Substitutions in a nanobody against YhbY

The target was the ribosome assembly RNA-binding protein YhbY from Gammaproteobacteria.

Target sequence: MTATAKPLSEKQKKHLRGLAHALAPVSHLGNAGVTDAFLAELETTLAHHELIKLKVLAPDRTQRDTTIETLVERTGAIVITRIGNIAVLYRPNPGGPQLELPEN

Starting nanobody, numbered sequentially along the chain: QVQLVESGGGLVQAGGSLRLSCAASGYTSGIFLMGWFRQAPGKEREGVAAMYIYTGTTLYADSVKGRFTISRDKGKNTVYLQMDSLKPEDTATYYCAAYEPGGLTGRYVQWGQGTQVTVSS

Predicted structure:
């Protein structure tokens, strides 16, 4: 069985950015970086709230971007947008997304 | 590319048990989630159980909580679904799924061929 890529459409991303506008950051990633404890908390948060804001504190943009890439690789979350130190992450529940997205 | 092979399906009487296996092969290093879906004739495919690979976090559909257990072999790309206290309504084709990040815009889903589970009353 061959899998295919399932990227979000620009319409779907715009919808998610709109929903995210009113959200407050749910947690902060600090100096300890991406630890097992942080990942466990992040997994719980994403399982309950498919769309979240995360504050990523890093010494510079390059390290922040690397940290966000690590989070994507470990969680499978999709980066909807980045504003300063804020990353908006979306991860639909695998059995059935809770957030309704417009059709592409 | 990831390939998934399910096994362990069959016919069982209500109250019985089955254990499904799903072996992933190929380029498996990017898999962040593996799980089980099922589809009965004329119905939509629905999620049953899933495991986030890096944390071990598990998810279950309400209809199977307490009866089904997802697990995996550490160091191997194989997940199992232990199905206990089976009911006729669990009858379906069970599919393994593996999820990979699709970069910043999406994700990829790979499906297995499916294995039939039939629970007789």
């Amino acid at each position: 069985m061959t899998a295919t890529a399932k990227p979000l459409s620009e319409k779907q991303k715009k919808h998610l950015r709109g929903l995210a506008h009113a959200l407050a950051p749910v947690s902060h990633l600090g100096n300890a970086g991406v630890t097992d404890a942080f990942l466990a908390e992040l997994e719980t948060t994403l399982a309950h709230h498919e769309l979240i804001k995360l504050k990523v504190l890093a010494p510079d943009r390059t390290q922040r971007d690397t940290t966000i890439e690590t989070l994507v690789e470990r969680t499978g979350a999709i980066v909807i947008t980045r504003i300063g130190n804020i990353a908006v992450l979306y991860r639909p529940n695998p059995g059935g997304p809770q957030l309704e997205l417009p059709e592409n | 590319q990831v390939q998934l092979v399910e096994s362990g399906g069959g016919l069982v009487q209500a109250g019985g048990s089955l254990r499904l296996s799903c072996a992933a092969s190929g380029y498996t290093s990017g898999i962040f989630l593996m799980g089980w879906f099922r589809q009965a004739p004329g119905k939509e495919r629905e999620g049953v159980a899933a495991m986030y690979i890096y944390t071990g976090t598990t998810l279950y559909a309400d209809s199977v909580k307490g009866r089904f257990t997802i697990s995996r072999d550490k160091g191997k790309n194989t997940v199992y679904l232990q199905m206990d206290s089976l009911k006729p309504e669990d009858t379906a084709t069970y599919y393994c799924a593996a999820y990979e990040p699709g970069g910043l815009t999406g994700r990829y889903v790979q499906w297995g061929q499916g294995t039939q589970v039939t629970v007789s009353s």

All structures and binding changes described here reflect a model's predictions for each variant, and none was measured.

The first round made L33Y in the binder's CDR1, where leucine rested against P94 in a loop of the target. With this substitution, the complex was predicted to form less readily. The model could not place the variant reliably, so its contacts were unknown. Tyrosine may have been too long and rigid for the space leucine had filled. The starting sequence remained the working design.

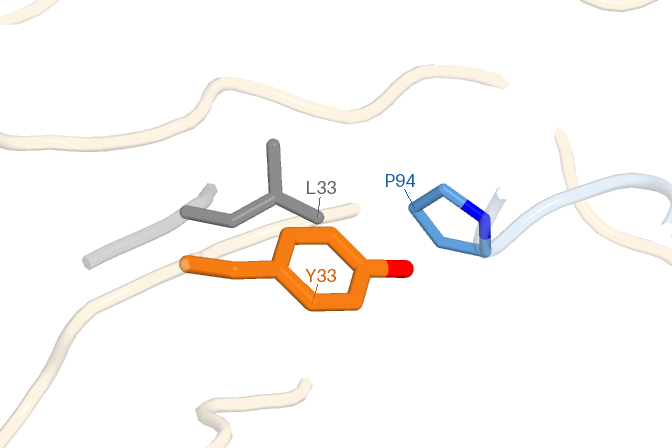
L33Y beside the target's P94, with the old side chain gray, the new one orange and target residues blue. Throughout, dashed lines are the polar contacts of just the one model drawn; a bond that most other predictions lack is treated as absent in the text.

Round 2 made Y54Q+T55L in CDR2. Y54 lay against the target's R74, and T55 against its L39 and E43, all helical residues. When introduced together, the substitutions impaired predicted binding and were dropped. No dependable binding arrangement emerged. Losing a flat ring against arginine could have been responsible, as could crowding by the larger leucine.

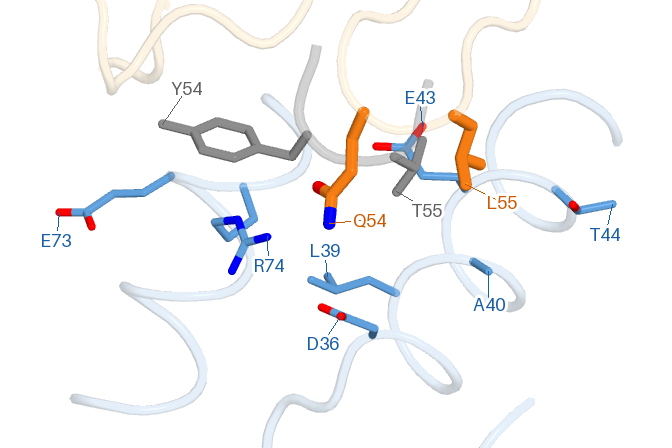
Y54Q+T55L near the target's L39, E43 and R74.

Round 3 combined L33G+Y99D. L33 contacted the target's P94, which Y99 in CDR3 only grazed. Relative to the working design, this made a poorer predicted binder, and it was set aside. Its position on the target was uncertain. Stripping away one side chain and putting a charge in place of another probably left the proline less nonpolar surface to rest on.

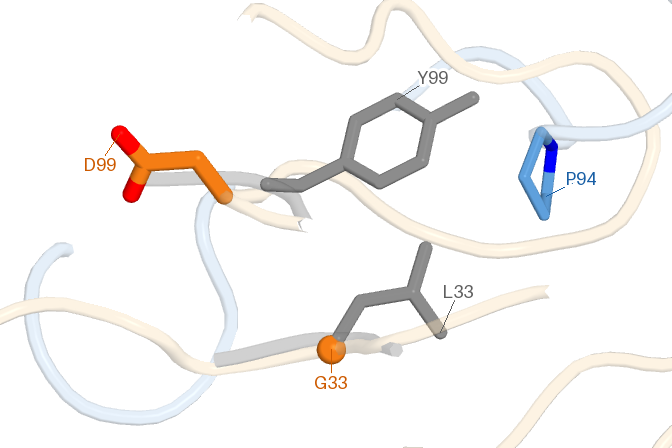
L33G+Y99D around the target's P94.

Round 4 made T57L+Y108E. In CDR2, T57 just brushed the target's E43, while in CDR3, Y108 leaned on the target's T4. Scoring the pair suggested better binding, and it became the working design. L57 now sat firmly against E43, whereas E108 found no consistent partner. Leucine's longer reach may have covered the carbon stem of the glutamate, although neither substitution was tested alone.

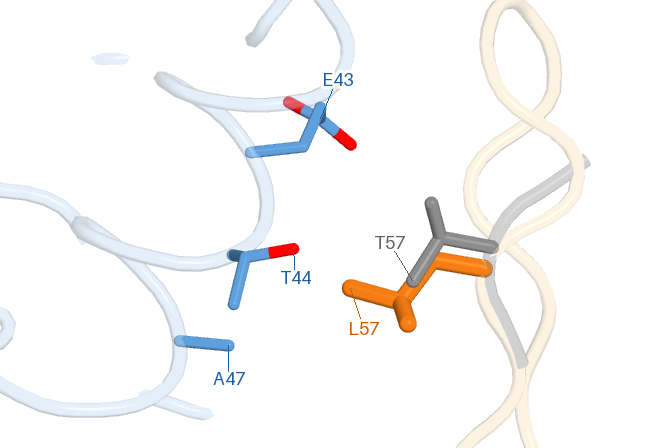
T57L beside the target's E43, T44 and A47.

Round 5 made T105L in CDR3, where threonine now had only slight contact with the target's P7 and L8. Following this substitution, the modelled complex showed impaired binding, so threonine stayed. Yet L105 reached the target's L8, Y90 and P92, and the framework residue W111 picked up the target's T2. These added contacts did not explain the decline, though the larger side chain may have seated the loop less comfortably.

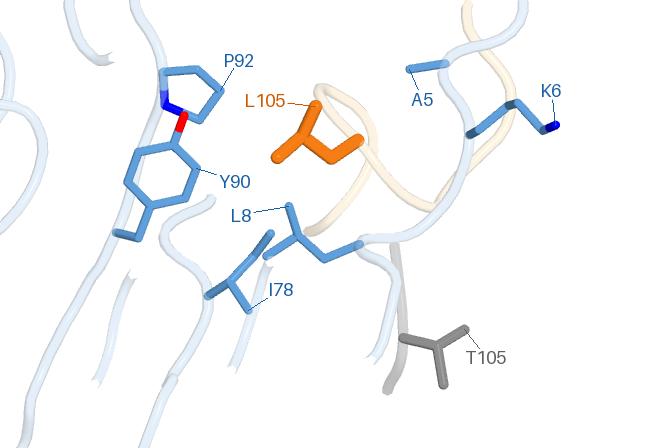
T105L among the target's L8, I78, Y90 and P92.

Round 6 made Y52Q in CDR2, where tyrosine lay against both the target's E43 and its R91. With glutamine there, the complex was expected to form far less readily, and the variant was discarded. The model no longer settled on a trustworthy structure for the complex. Glutamine can form hydrogen bonds, but it lacks a broad, flat face, so the ring was probably what this site needed. As a lone substitution, this tied the loss directly to position 52.

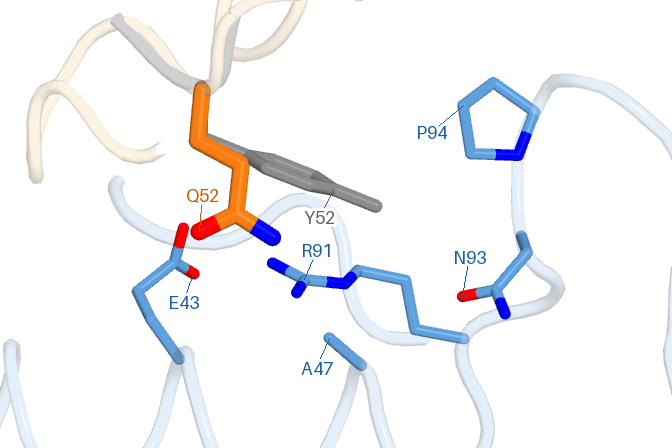
Y52Q near the target's E43, R91 and P94.

Round 7 made Y52F+L59W, both in CDR2. Y52 touched the target's E43 and R91, and L59 touched its P94. Once introduced, the pair improved predicted binding and was carried forward. F52 kept both partners and added P94, while W59 spread over the target's P94 and G95. Elsewhere, the binder's F37 met the target's T2, and L33 lost touch with P94. Aromatic faces pair well with proline rings and the exposed backbone of glycine, which plausibly explained the gain.

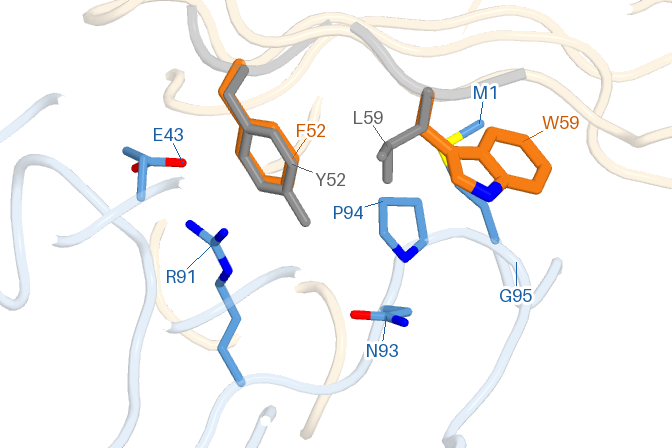
Y52F+L59W with the target's E43, R91, P94 and G95.

Round 8 made F32D+L57N. F32 in CDR1 covered the target's T75 and G76 at the end of a helix, and L57 rested on the target's E43. Compared with the working design, the variant was predicted to be a much poorer binder and was not kept. It could not be positioned with any certainty. Both substitutions traded nonpolar surface for short polar groups, which are costly to bury without partners, and either could have done the damage.

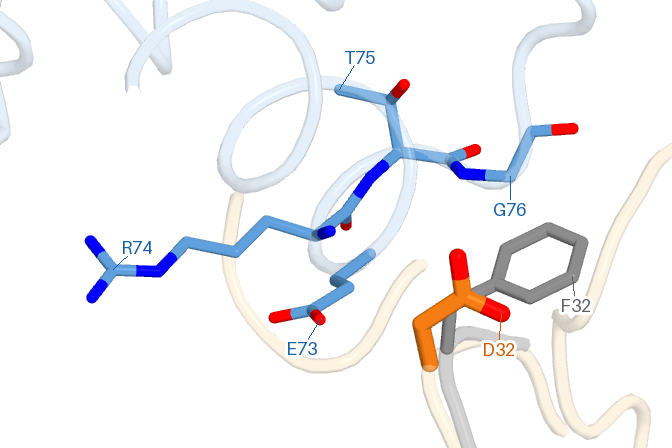
F32D near the target's R74, T75 and G76.

Round 9 made F52W+T105M. F52 contacted the target's E43, R91 and P94, and T105 by then touched its P92. The calculation suggested far poorer binding, leaving the working design unchanged. W52 retained the same partners, while M105 lay against the target's P7 and L8. The contacts alone gave no explanation for so large a drop. Tryptophan might have been too bulky, but enlarging residue 105 had already been unfavorable by itself.

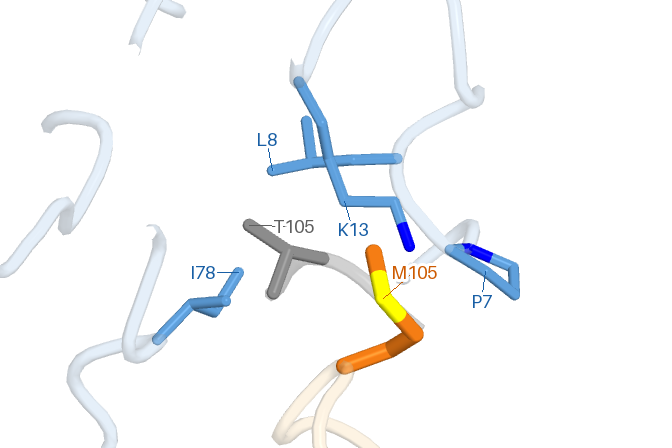
T105M near the target's P7, L8 and I78.

Round 10 made G102I in CDR3, where glycine only skimmed the target's G76. Following this substitution, the complex showed improved binding in the model, and the variant became the working design. I102 itself merely grazed the target's T4, but the binder shifted on the target. L33 regained the target's P94, A50 joined it there, and L104 reached the target's E69, while F37 left T2. The benefit therefore seemed indirect: replacing flexible glycine with a branched residue may have favored a loop shape that seated other residues better.

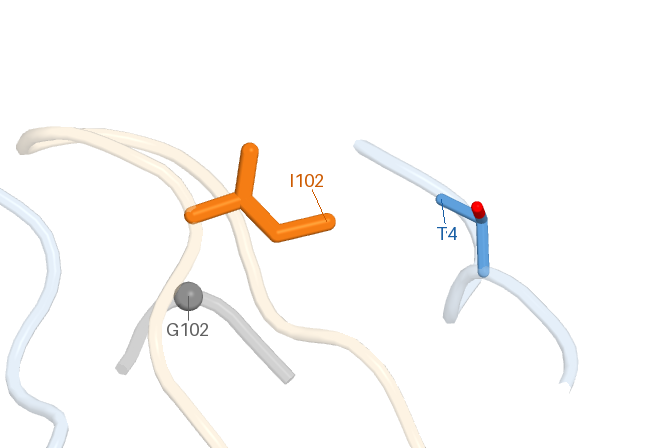
G102I beside the target's T4.

Round 11 made Q110N in CDR3. Glutamine lay along the target's M1 and T2, hydrogen bonding to the backbone of both and making a further bond to T2. With asparagine in its place, the complex was predicted to form about as readily, and Q110 was retained. The shorter side chain kept no lasting hold on the target. Those bonds apparently contributed little, perhaps because water serves an exposed chain end almost as well.

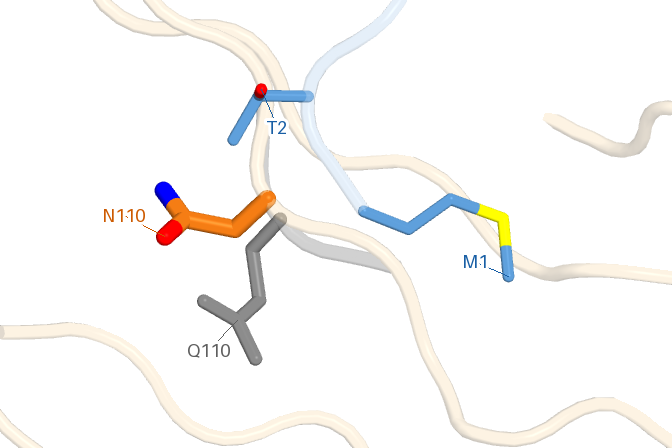
Q110N beside the target's M1 and T2.

Round 12 made L104R+E108H in CDR3. L104 nestled against the target's E69, V72 and V79 and shared a backbone hydrogen bond with V79, while E108 now touched the target's T2. Introducing the pair impaired predicted binding, and it was dropped. R104 held on to V79, backbone bond included, but lost E69 and V72 and came close to the target's R82. H108 had no regular partner, although T105 gained the target's I78 and W111 its A3. Charge repulsion and poorer coverage of the valines were likely causes, but histidine's share was unknown.

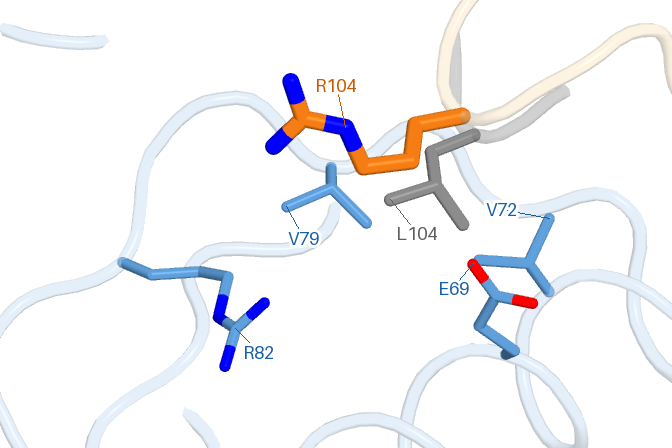
L104R among the target's E69, V72, V79 and R82.

Round 13 made Y54E+E108D. Y54 lay against the target's R74, and E108 against its T2. Relative to the working design, this gave a far poorer predicted binder, which went no further. The model offered no credible placement for it. A glutamate might seem a natural partner for arginine, but it removed the ring and put a negative charge near the target's E73. That reading agreed with round 2, though shortening residue 108 could also have mattered.

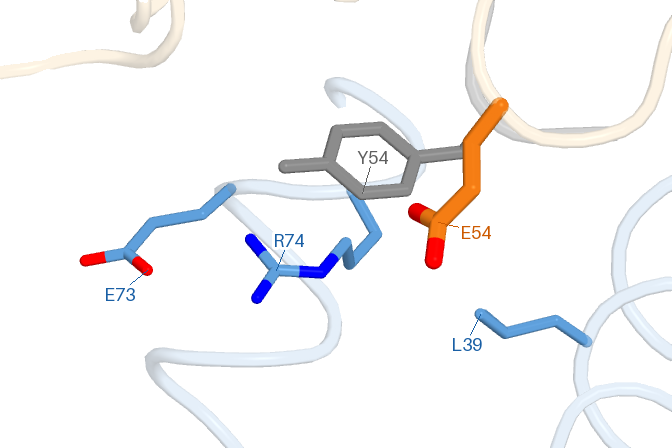
Y54E near the target's L39, E73 and R74.

Round 14 made L57V+T105Y. L57 rested on the target's E43, and T105 now lightly touched its I78 and V79. Scoring the variant pointed to poorer binding, so both old residues stayed. V57 still reached E43, Y105 settled against V79, and W111 gained the target's A3. No loss of partners accounted for the result. Valine may have covered the glutamate less fully, and once more a larger residue at 105 accompanied a decline.

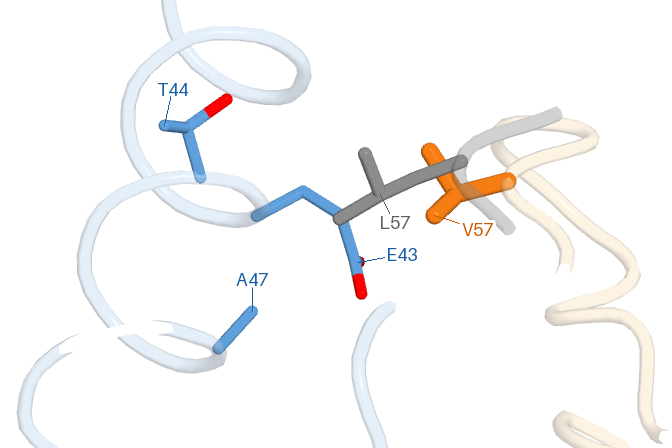
L57V beside the target's E43, T44 and A47.

Round 15 made F52Y+E100L. F52 touched the target's E43, R91 and P94, while E100 in CDR3 had no persistent contact. After these substitutions, the modelled complex showed essentially unchanged binding, and they were not adopted. Y52 kept the same partners, and L100 remained unengaged. The binder's R107 gained the target's P92, while P101 lost the target's V72. Unless the substitutions offset each other, the hydroxyl at 52 mattered little, hinting that W59 had supplied more of the gain in round 7.

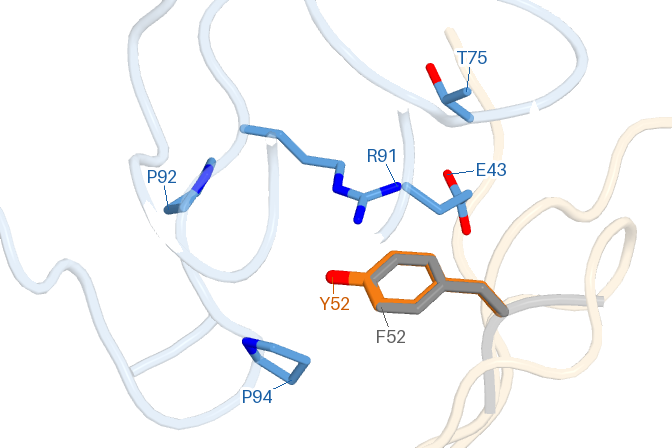
F52Y with the target's E43, R91 and P94.

Round 16 made Y54F+G103N. Y54 contacted the target's R74, and G103 in CDR3 brushed the target's V72. With both substitutions, the complex was expected to form about as readily, so the working design stood. F54 still lay against R74, and N103 remained at the fringe of V72. Alongside the glutamine and glutamate variants, this suggested that the ring at 54 counted for more than its hydroxyl.

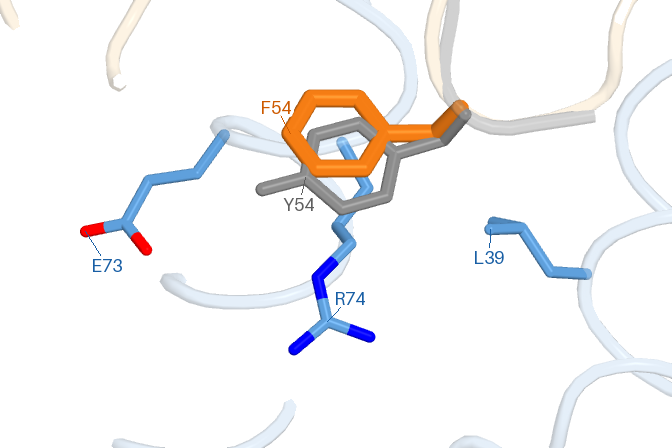
Y54F near the target's L39, E73 and R74.

Round 17 made F52R+T55N. F52 sat against the target's E43, R91 and P94, and T55 against its L39 and E43. When introduced, the pair severely impaired predicted binding and was rejected. The binder's location on the target became unclear. Arginine could in principle have paired with E43, but it also brought a positive charge toward R91 and, like glutamine earlier, removed the ring. Asparagine may have added to the loss by taking away threonine's methyl group beside L39.

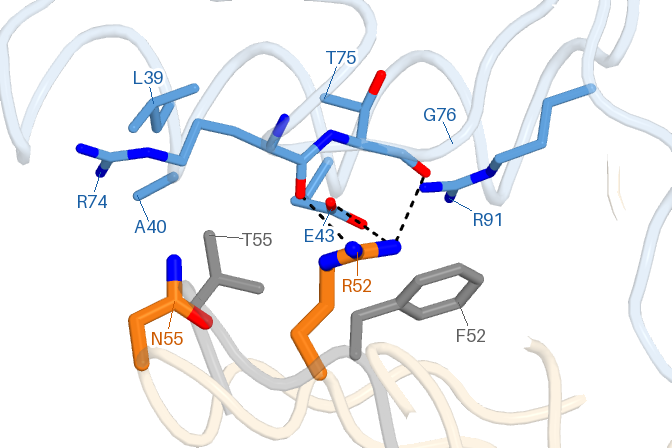
F52R+T55N around the target's L39, E43 and R91.

Round 18 made A50I+W59E in CDR2. A50 touched the target's P94, and W59 covered its P94 and G95. Against the working design, the variant was a far poorer binder in the prediction and was not taken up. I50 still met P94, but E59 left that residue and G95 and only glanced off the target's A47 and N93. Losing the tryptophan's broad face was the likeliest cause, though crowding by isoleucine could not be excluded.

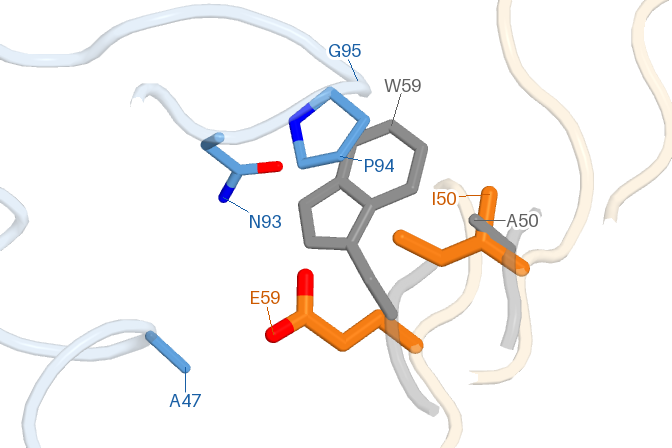
A50I+W59E near the target's A47, N93, P94 and G95.

The best design overall was the one reached in round 10, carrying Y52F+T57L+L59W+G102I+Y108E. It was predicted to bind far better than the starting nanobody, and its interface was modelled with confidence.

Final sequence: QVQLVESGGGLVQAGGSLRLSCAASGYTSGIFLMGWFRQAPGKEREGVAAMFIYTGLTWYADSVKGRFTISRDKGKNTVYLQMDSLKPEDTATYYCAAYEPIGLTGREVQWGQGTQVTVSS

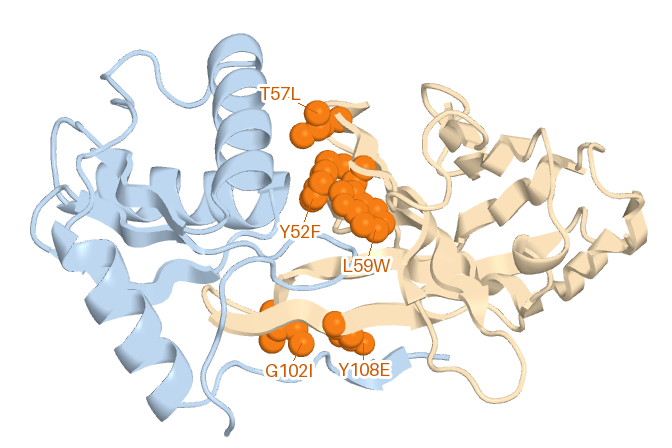
The final complex, with the target pale blue, the binder pale orange and side chains that differ from the start shown as orange spheres.

The predictions favored a binder that laid rings and nonpolar side chains across this target, even over its charged residues. The clearest need was phenylalanine or tyrosine at binder position 52, against the target's E43, R91 and P94. The favored arrangement surrounded the same proline with the binder's L33, A50 and W59, and covered the target's E43 with T55 and L57. On the other helix, it put phenylalanine or tyrosine at 54 against the target's R74, and F32 over the target's T75 and G76. Much of this evidence came from paired substitutions, so individual preferences remained tentative.

In CDR3, the predictions favored isoleucine over glycine at 102, apparently for its effect on the overall fit, along with leucine at 104 against the target's V72 and V79 and a small threonine at 105. The binder's R107, V109 and W111 formed backbone hydrogen bonds with the target's A5, A3 and M1, respectively, while the contacts of the Q110 side chain seemed dispensable.

The changes to avoid, by these predictions, were polar or charged replacements for the rings at binder positions 32, 52, 54 and 59, a positive charge near the target's R82 or R91, tyrosine or glycine at 33, and extra bulk at 105. Added contacts or a nearby opposite charge were not enough to make a design better in the model.